# Side-chain preferences of an antibody Fv directed at a bacterial KH domain

A helical surface that mixes apolar and charged side chains poses a double problem: a binder must exclude water from the former without leaving the latter short of partners. The target here was such a surface, on a KH domain-containing protein from Actinomycetota, and the binder was an antibody Fv. All structures and binding effects were predicted by computation, and none was measured.

Target sequence: MGDAEKVERLVGYLVTEIVERPSDVTVTMVKNRPRRVLAEVRAAKQDMGRLIGRRGRTANAIRTLAQLVCDDDWIVEIEFLD

Starting design: VH: QVQLVQSGAEVKKPGSSVKVSCKASGGIFSFQRASWVRQAPGQGLEWMGWILPINGRTNYAQKFQGRVIITADESSNTAYMELNSLKSEDTAVYYCAKTGFIFDSDGDFLGFDTGYIWGQGTMVTVSS VL: DIVLTQTPLSLPVSLGDQASISCRSSQSLLDSDGDNLLHWYLQKPGQSPKLLIYKASNRFSGVPDRFSGSGSGTDFTLKISRVEAEDLGVYFCSQDLGRPPVTFGAGTKLELK

Folding the sequences together gives this model.
């Protein structure tokens, strides 16, 4: 399983566990450079605060886990979009 | 929360090996470390190592380096610990453990930085 | 390795007493986010350990409010406001800074007088 696919699985799982409207969640993987991946996470507007969390802690926890599942030389980015 | 169910007790001879399984349910097996800790009779707790199942990376306590092999099977949500070259001193209860989910009082997800949620333990007896 | 020293090792009590257990770490357990990565477990006779308090002061789900944790850096305390029969057993503190090995205190046995 490639590192982008691992990120997609992790982010998809975590986001759908966190939000109130999981059916509105989409995760789009953008890969336009070697060893770099962007996950674009779309969710209901009402769920954005929950995904970001107080002082950004939830979003940062997701980013930290996403980086951990990749090989050390990957750059993993996650954007939360409504 | 995660629930961990381990394989049954085993009696082994010195020099042999044991492989203990730990099946996870109710959690996120692939993305959190599966850890192994043992407790000799009447003794304290001794960390053996962990695996992160999604990438297969392991860390072992120095005492067990070269004797312990920790593996994971994502398709069955099962971690395994194999201890080779068994000695009578390896007689212990072997526990698997994983961190749990953290939610604050408002229900916000805070991460996986709990302490351990433990399996029921597997007694391994090494005797001649 | 980070050494965790628990005191006392044995704590005889009567039901209804307040109990206090100390855990001292050889190194600071404070992480960069300001969290103390010190956890408390209870192991009842014949059972596996159960999580009581995570990150020094947070009660795990289902843990009664008579349990409380406090402390920061190197000195940590677990308190039980009114000991009940179900609270008897061995209490362990543990640290997990993300740098192996994970270590445990030697345990404190809470037992009836």
């Amino acid at each position: 399983m490639g590192d982008a696919e691992k990120v997609e699985r992790l982010v998809g799982y975590l986001v759908t566990e966190i939000v109130e409207r999981p059916s509105d969640v989409t995760v789009t993987m953008v890969k336009n450079r070697p060893r770099r991946v962007l996950a674009e996470v779309r969710a209901a507007k009402q769920d954005m605060g929950r995904l970001i969390g107080r002082r950004g802690r939830t979003a940062n926890a997701i980013r930290t886990l996403a980086q951990l599942v990749c090989d050390d030389d990957w750059i993993v980015e996650i954007e939360f979009l409504d | 929360q995660v629930q961990l169910v381990q394989s049954g007790a085993e009696v082994k001879k010195p020099g042999s090996s044991v492989k203990v399984s730990c099946k996870a349910s109710g959690g996120i097996f692939s993305f959190q470390r599966a850890s192994w800790v043992r407790q000799a009779p009447g003794q304290g707790l001794e960390w053996m190592g962990w695996i992160l199942p999604i990438n297969g990376r392991t860390n072992y306590a120095q005492k067990f380096q070269g004797r312990v092999i920790i593996t994971a099977d994502e398709s069955s949500n099962t971690a395994y610990m194999e201890l080779n070259s068994l000695k009578s001193e390896d007689t212990a209860v072997y526990y698997c453990a994983k961190t749990g989910f953290i939610f604050d009082s408002d229900g916000d997800f805070l991460g996986f930085d709990t302490g351990y949620i433990w399996g029921q333990g597997t007694m391994v007896t090494v005797s001649s | 390795d980070i050494v965790l020293t628990q005191t006392p090792l044995s704590l005889p009590v009567s039901l209804g007493d307040q109990a206090s257990i100390s855990c001292r770490s050889s190194q600071s357990l404070l992480d960069s986010d300001g969290d103390n990565l010190l956890h408390w477990y209870l192991q009842k006779p014949g059972q596996s350990p159960k999580l009581l308090i995570y990150k020094a002061s947070n009660r795990f789900s289902g843990v009664p409010d008579r349990f409380s944790g406090s402390g920061s850096g190197t000195d940590f305390t677990l308190k039980i406001s009114r000991v009940e029969a179900e609270d008897l057993g061995v209490y362990f503190c543990s640290q997990d800074l993300g740098r192996p090995p994970v270590t445990f205190g030697a345990g404190t046995k809470l037992e009836l007088k």

Binder residues carry the prefix H: (heavy chain) or L: (light chain) and are numbered sequentially along each chain; unprefixed residues belong to the target. Each variant was made from, and compared with, the best design at that point, termed the parent.

## 1. H:I54T

H:I54T, in CDR-H2, was predicted to bind the target more loosely than the starting design. Neither could be placed reliably on the target, so no contact could explain the cost of this smaller, more polar residue. The mutation was discarded.

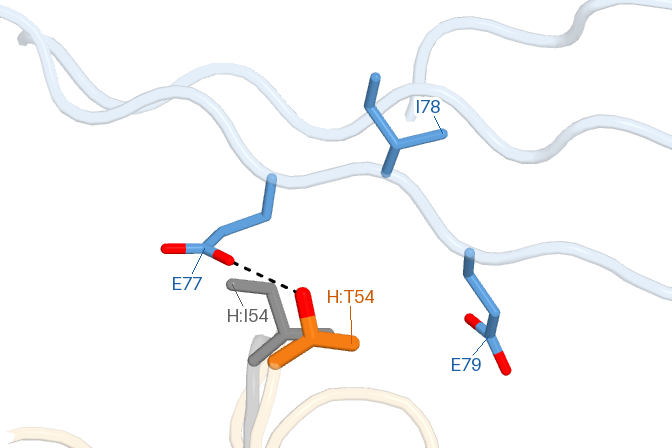
H:I54T with target E77, I78 and E79, the old binder laid onto the new pose; in close-ups the old side chain is gray, the new one orange and target residues blue. The close-ups each come from a single predicted structure, whose polar contacts are dashed; some don't hold up in repeat predictions, and the text doesn't count them.

## 2. H:G111V

H:G111V was examined in CDR-H3, and predicted binding was greatly enhanced. Whereas the parent had no dependable binding geometry, the new valine rested against L65. An apolar side chain in place of glycine probably gave the loop a foothold on this helix, and may also have limited its flexibility. This variant became the parent.

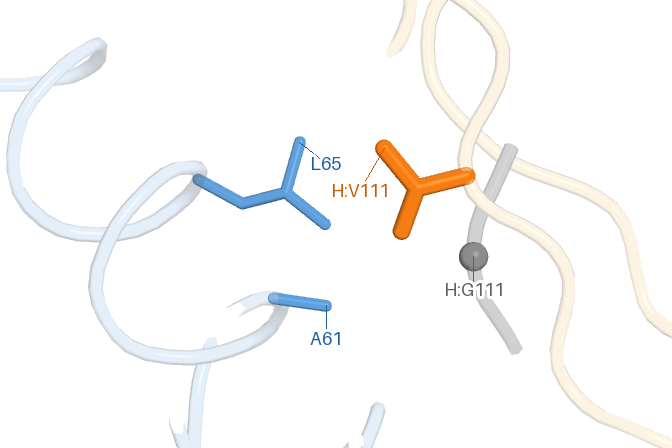
H:G111V with target A61 and L65.

## 3. H:G107P

With H:G107P applied to CDR-H3, modelled binding was reduced. The glycine had made no persistent target contact, and the proline only grazed T58. Proline may have restricted the backbone while offering little in return, and it was not retained.

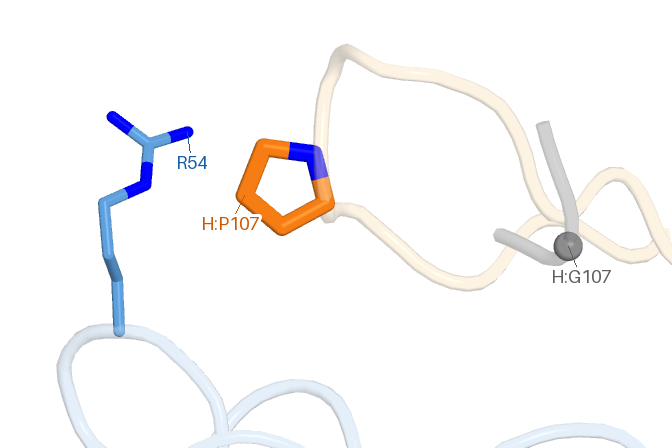
H:G107P with target R54, the old binder laid onto the new pose.

## 4. H:F109L

H:F109L, also in CDR-H3, was expected to bind more tightly. The phenylalanine had contacted L14, A61 and L65; leucine kept these and added I18 and I62. H:V111 also reached T64, although H:R33 left L68. A branched aliphatic side chain apparently fitted between the target helices better than a flat ring, and it was carried forward.

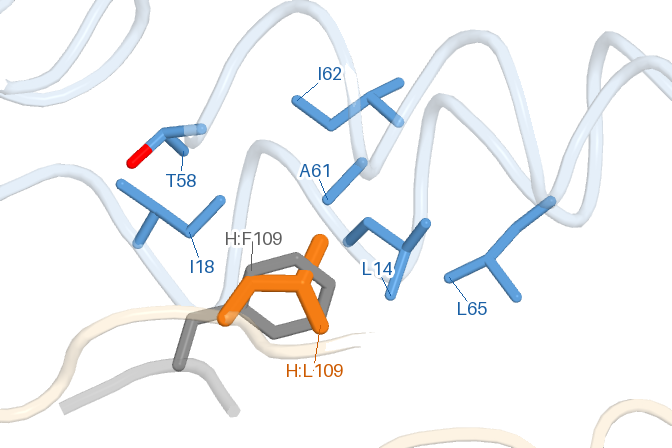
H:F109L with target L14, I18, T58, A61, I62 and L65.

## 5. H:G107P and L:L97T

H:G107P was next examined together with L:L97T in CDR-L3, and predicted binding was diminished. Neither original residue had engaged the target steadily, nor did the threonine. The proline now lay against R50, H:F103 gained Y13 and L14, and H:D108 reached R54. However, H:L109 lost L14 and I18, and the salt bridge from H:R57 to D71 disappeared.

The result agreed with the earlier proline variant, but the share of L:L97T could not be separated. Both mutations were dropped.

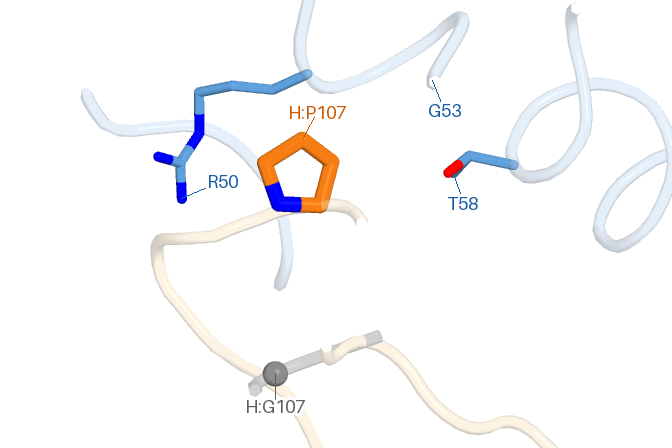
H:G107P with target R50, G53 and T58, the old binder laid onto the new pose.

## 6. L:D33N

With L:D33N applied to CDR-L1, predicted binding was essentially maintained. Both residues hydrogen-bonded to target R57 through their own backbone, which probably explains why the side-chain charge mattered little. The parent stayed in place.

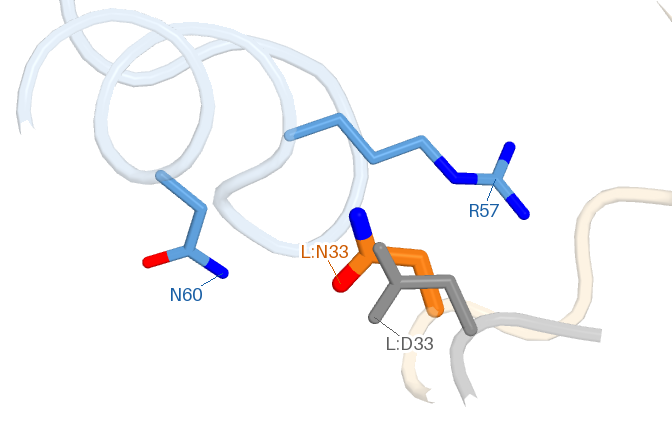
L:D33N with target R57 and N60.

## 7. H:I54R

H:I54R was predicted to bind far more loosely. The CDR-H2 isoleucine had sat against K6 and V69, whereas arginine brought a positive charge close to R9. The pose shifted, separating H:I28 from Y13 and H:L52 from V69, and breaking the hydrogen bond from H:N55 to the V69 backbone.

Repulsion probably compounded the loss of apolar contact, which might also account for the earlier threonine result. Isoleucine was kept.

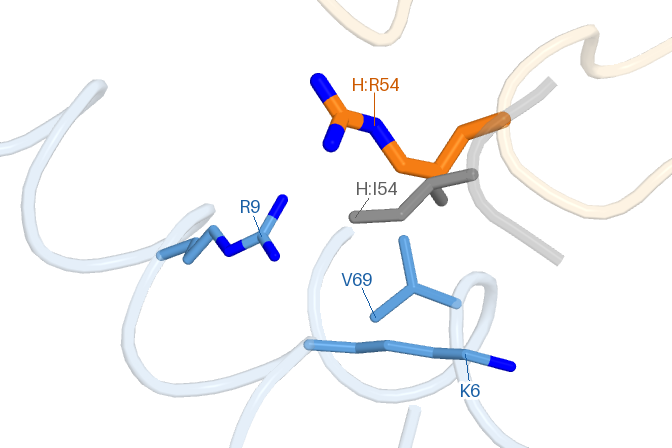
H:I54R with target K6, R9 and V69.

## 8. H:R57D

Charge reversal in CDR-H2 was examined with H:R57D, which sharply diminished computed binding. The arginine had hydrogen-bonded to the C70 backbone and formed salt bridges with D71 and D72. Aspartate made no lasting contact, as would be expected of an acid facing an acidic loop.

Farther away, H:L109 lost I18, H:V111 lost T64, and L:D35 lost its salt bridge to target R57. The variant was rejected.

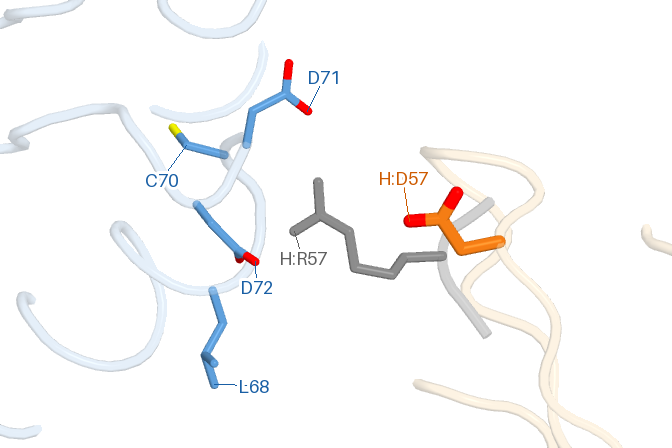
H:R57D with target L68, C70, D71 and D72.

## 9. H:V111M

With H:V111M applied, modelled binding remained about level. Methionine preserved the valine's contacts with A61 and L65 but not that with T64. Apolar coverage of the first two thus seemed to matter more than exact shape. The parent kept its valine.

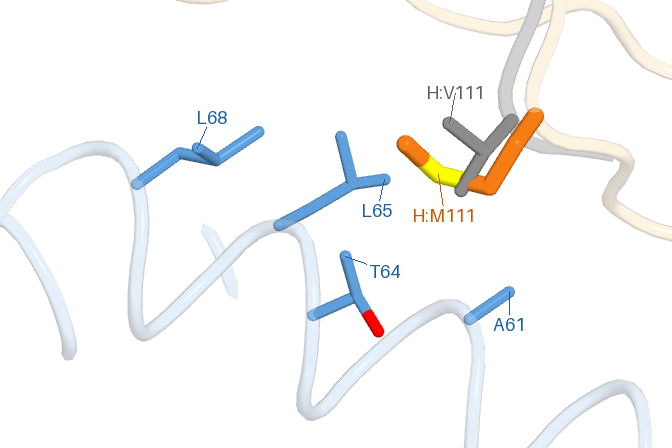
H:V111M with target A61, T64, L65 and L68.

## 10. H:L52T and H:N55S

The CDR-H2 pair H:L52T and H:N55S was expected to bind much more loosely. Leucine had covered L68 and V69, while asparagine had touched K6 and hydrogen-bonded to the backbone of L68 and V69. Threonine made no stable contact, and serine merely leaned on V69.

The shorter side chains apparently could not grip this helix end, though the loss could not be apportioned between them. Neither was adopted.

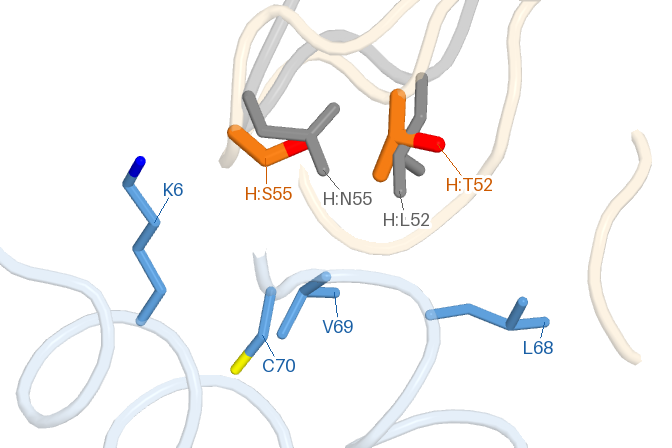
H:N55S and H:L52T with target K6, L68, V69 and C70.

## 11. H:L109T

When H:L109T was examined, predicted binding fell steeply. The leucine's contacts with L14, I18, A61, I62 and L65 gave way to contact with target R57 in a shifted pose. H:F101 also lost Y13, H:F103 lost E17, and H:V111 lost T64.

Threonine was probably too small and polar for a hydrophobic groove that had accepted phenylalanine and preferred leucine. The parent was unchanged.

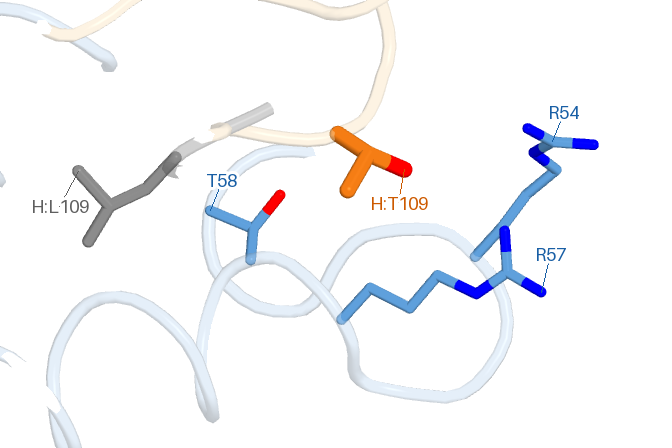
H:L109T with target R54, R57 and T58, the old binder laid onto the new pose.

## 12. H:N55D

With H:N55D applied, computed binding was greatly reduced. Aspartate stayed against K6 and formed a salt bridge with it, but lost the hydrogen bonds to the L68 and V69 backbone. H:R57 took up a bond to the V69 backbone, yet came near the like-charged K6 and lost its salt bridge to D72. H:I54 also left V69.

An amide can donate hydrogen bonds to the exposed carbonyls at a helix end, whereas a carboxylate cannot, and the new ion pair apparently did not compensate. Asparagine was retained.

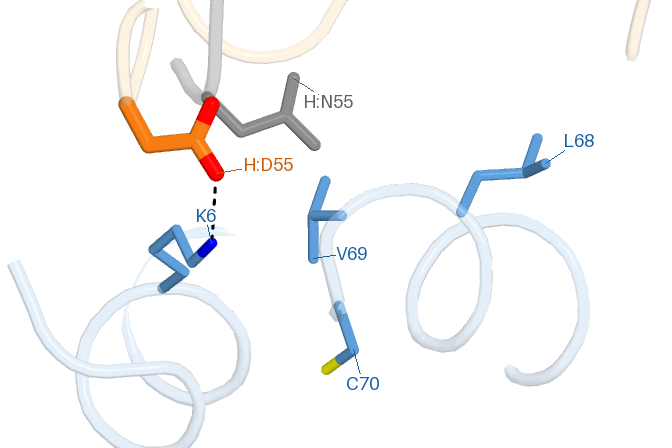
H:N55D with target K6, L68, V69 and C70.

## 13. H:I28Y

H:I28Y, in CDR-H1, was predicted to bind much like the parent. Both residues lay against Y13, and tyrosine added a hydrogen bond to it. That bond may simply have replaced one with water. The mutation was not taken forward.

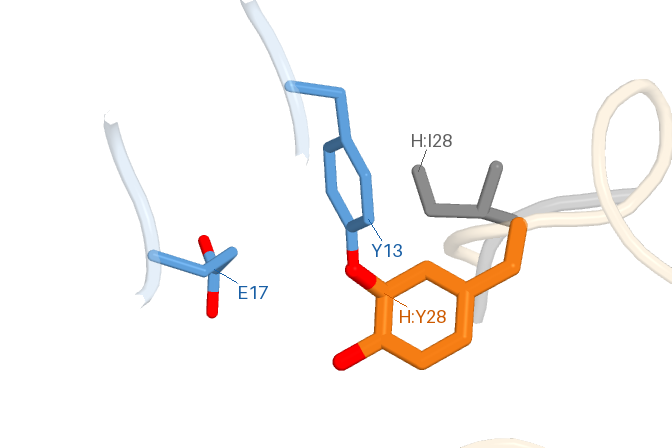
H:I28Y with target Y13 and E17.

## 14. H:F103R

H:F103R was examined in CDR-H3 and left modelled binding largely unaffected. Phenylalanine had rested on E17, whereas arginine only brushed E17 and I18. H:D106 gained contact and a salt bridge with R54, and H:D108 a hydrogen bond to T58, while H:L109 lost I18, I62 and L65. Polar gains may have offset apolar losses, and the parent stood.

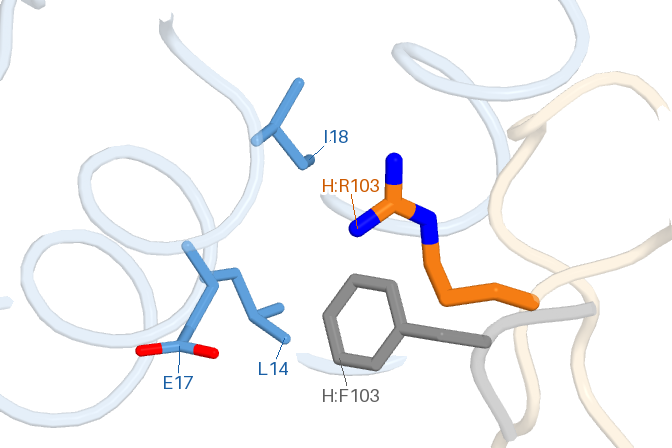
H:F103R with target L14, E17 and I18.

## 15. H:I28S and H:T114A

With H:I28S in CDR-H1 and H:T114A in CDR-H3 applied together, predicted binding was enhanced. Serine touched Y13 as isoleucine had, and neither residue at H:114 held a steady target contact. Elsewhere, H:I54 gained contact with R9. These modest changes did not clearly explain the improvement, and neither mutation could be credited alone. Both were carried forward.

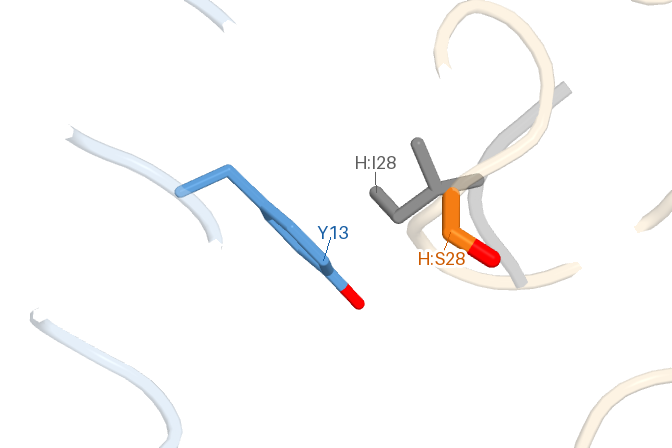
H:I28S with target Y13.

## The resulting design and the demands of the site

The best design combined H:G111V, H:F109L, H:I28S and H:T114A. It was predicted to bind far better than the starting Fv, with a confidently modelled interface.

Final design: VH: QVQLVQSGAEVKKPGSSVKVSCKASGGSFSFQRASWVRQAPGQGLEWMGWILPINGRTNYAQKFQGRVIITADESSNTAYMELNSLKSEDTAVYYCAKTGFIFDSDGDLLVFDAGYIWGQGTMVTVSS VL: DIVLTQTPLSLPVSLGDQASISCRSSQSLLDSDGDNLLHWYLQKPGQSPKLLIYKASNRFSGVPDRFSGSGSGTDFTLKISRVEAEDLGVYFCSQDLGRPPVTFGAGTKLELK

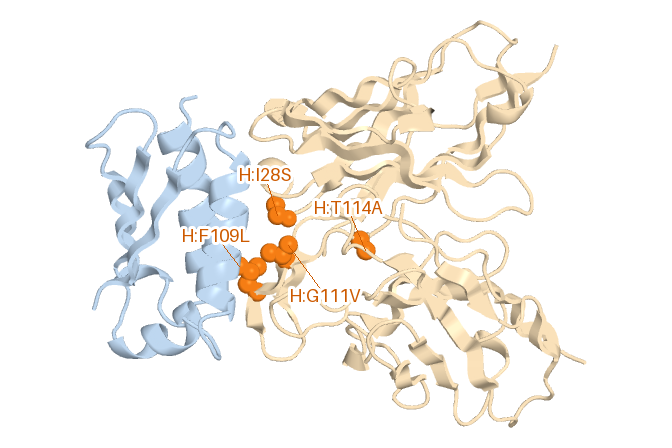
The whole final complex, with the target pale blue, the binder pale orange and side chains that differ from the start as orange spheres.

The predictions favored an apolar CDR-H3 core: leucine at H:109 against L14, A61, I62 and L65, and valine or methionine at H:111 over A61 and L65. Around it, H:F31, H:F101 and H:F103 covered the helix bearing Y13 and L14, although H:103 also tolerated arginine. H:28 appeared undemanding in size and polarity.

In CDR-H2, they favored aliphatic H:L52 and H:I54 around V69, a hydrogen-bond-donating amide at H:55 for the L68 and V69 backbone, and a positive H:R57 facing D72. Salt bridges from H:E74 to R9 and from L:D35 to target R57 completed the rim, though neither position was varied.

The changes that the predictions disfavored were a small polar residue at H:109, threonine or arginine at H:54, an acid at H:55 or H:57, joint shortening of H:52 and H:55, and proline at H:107.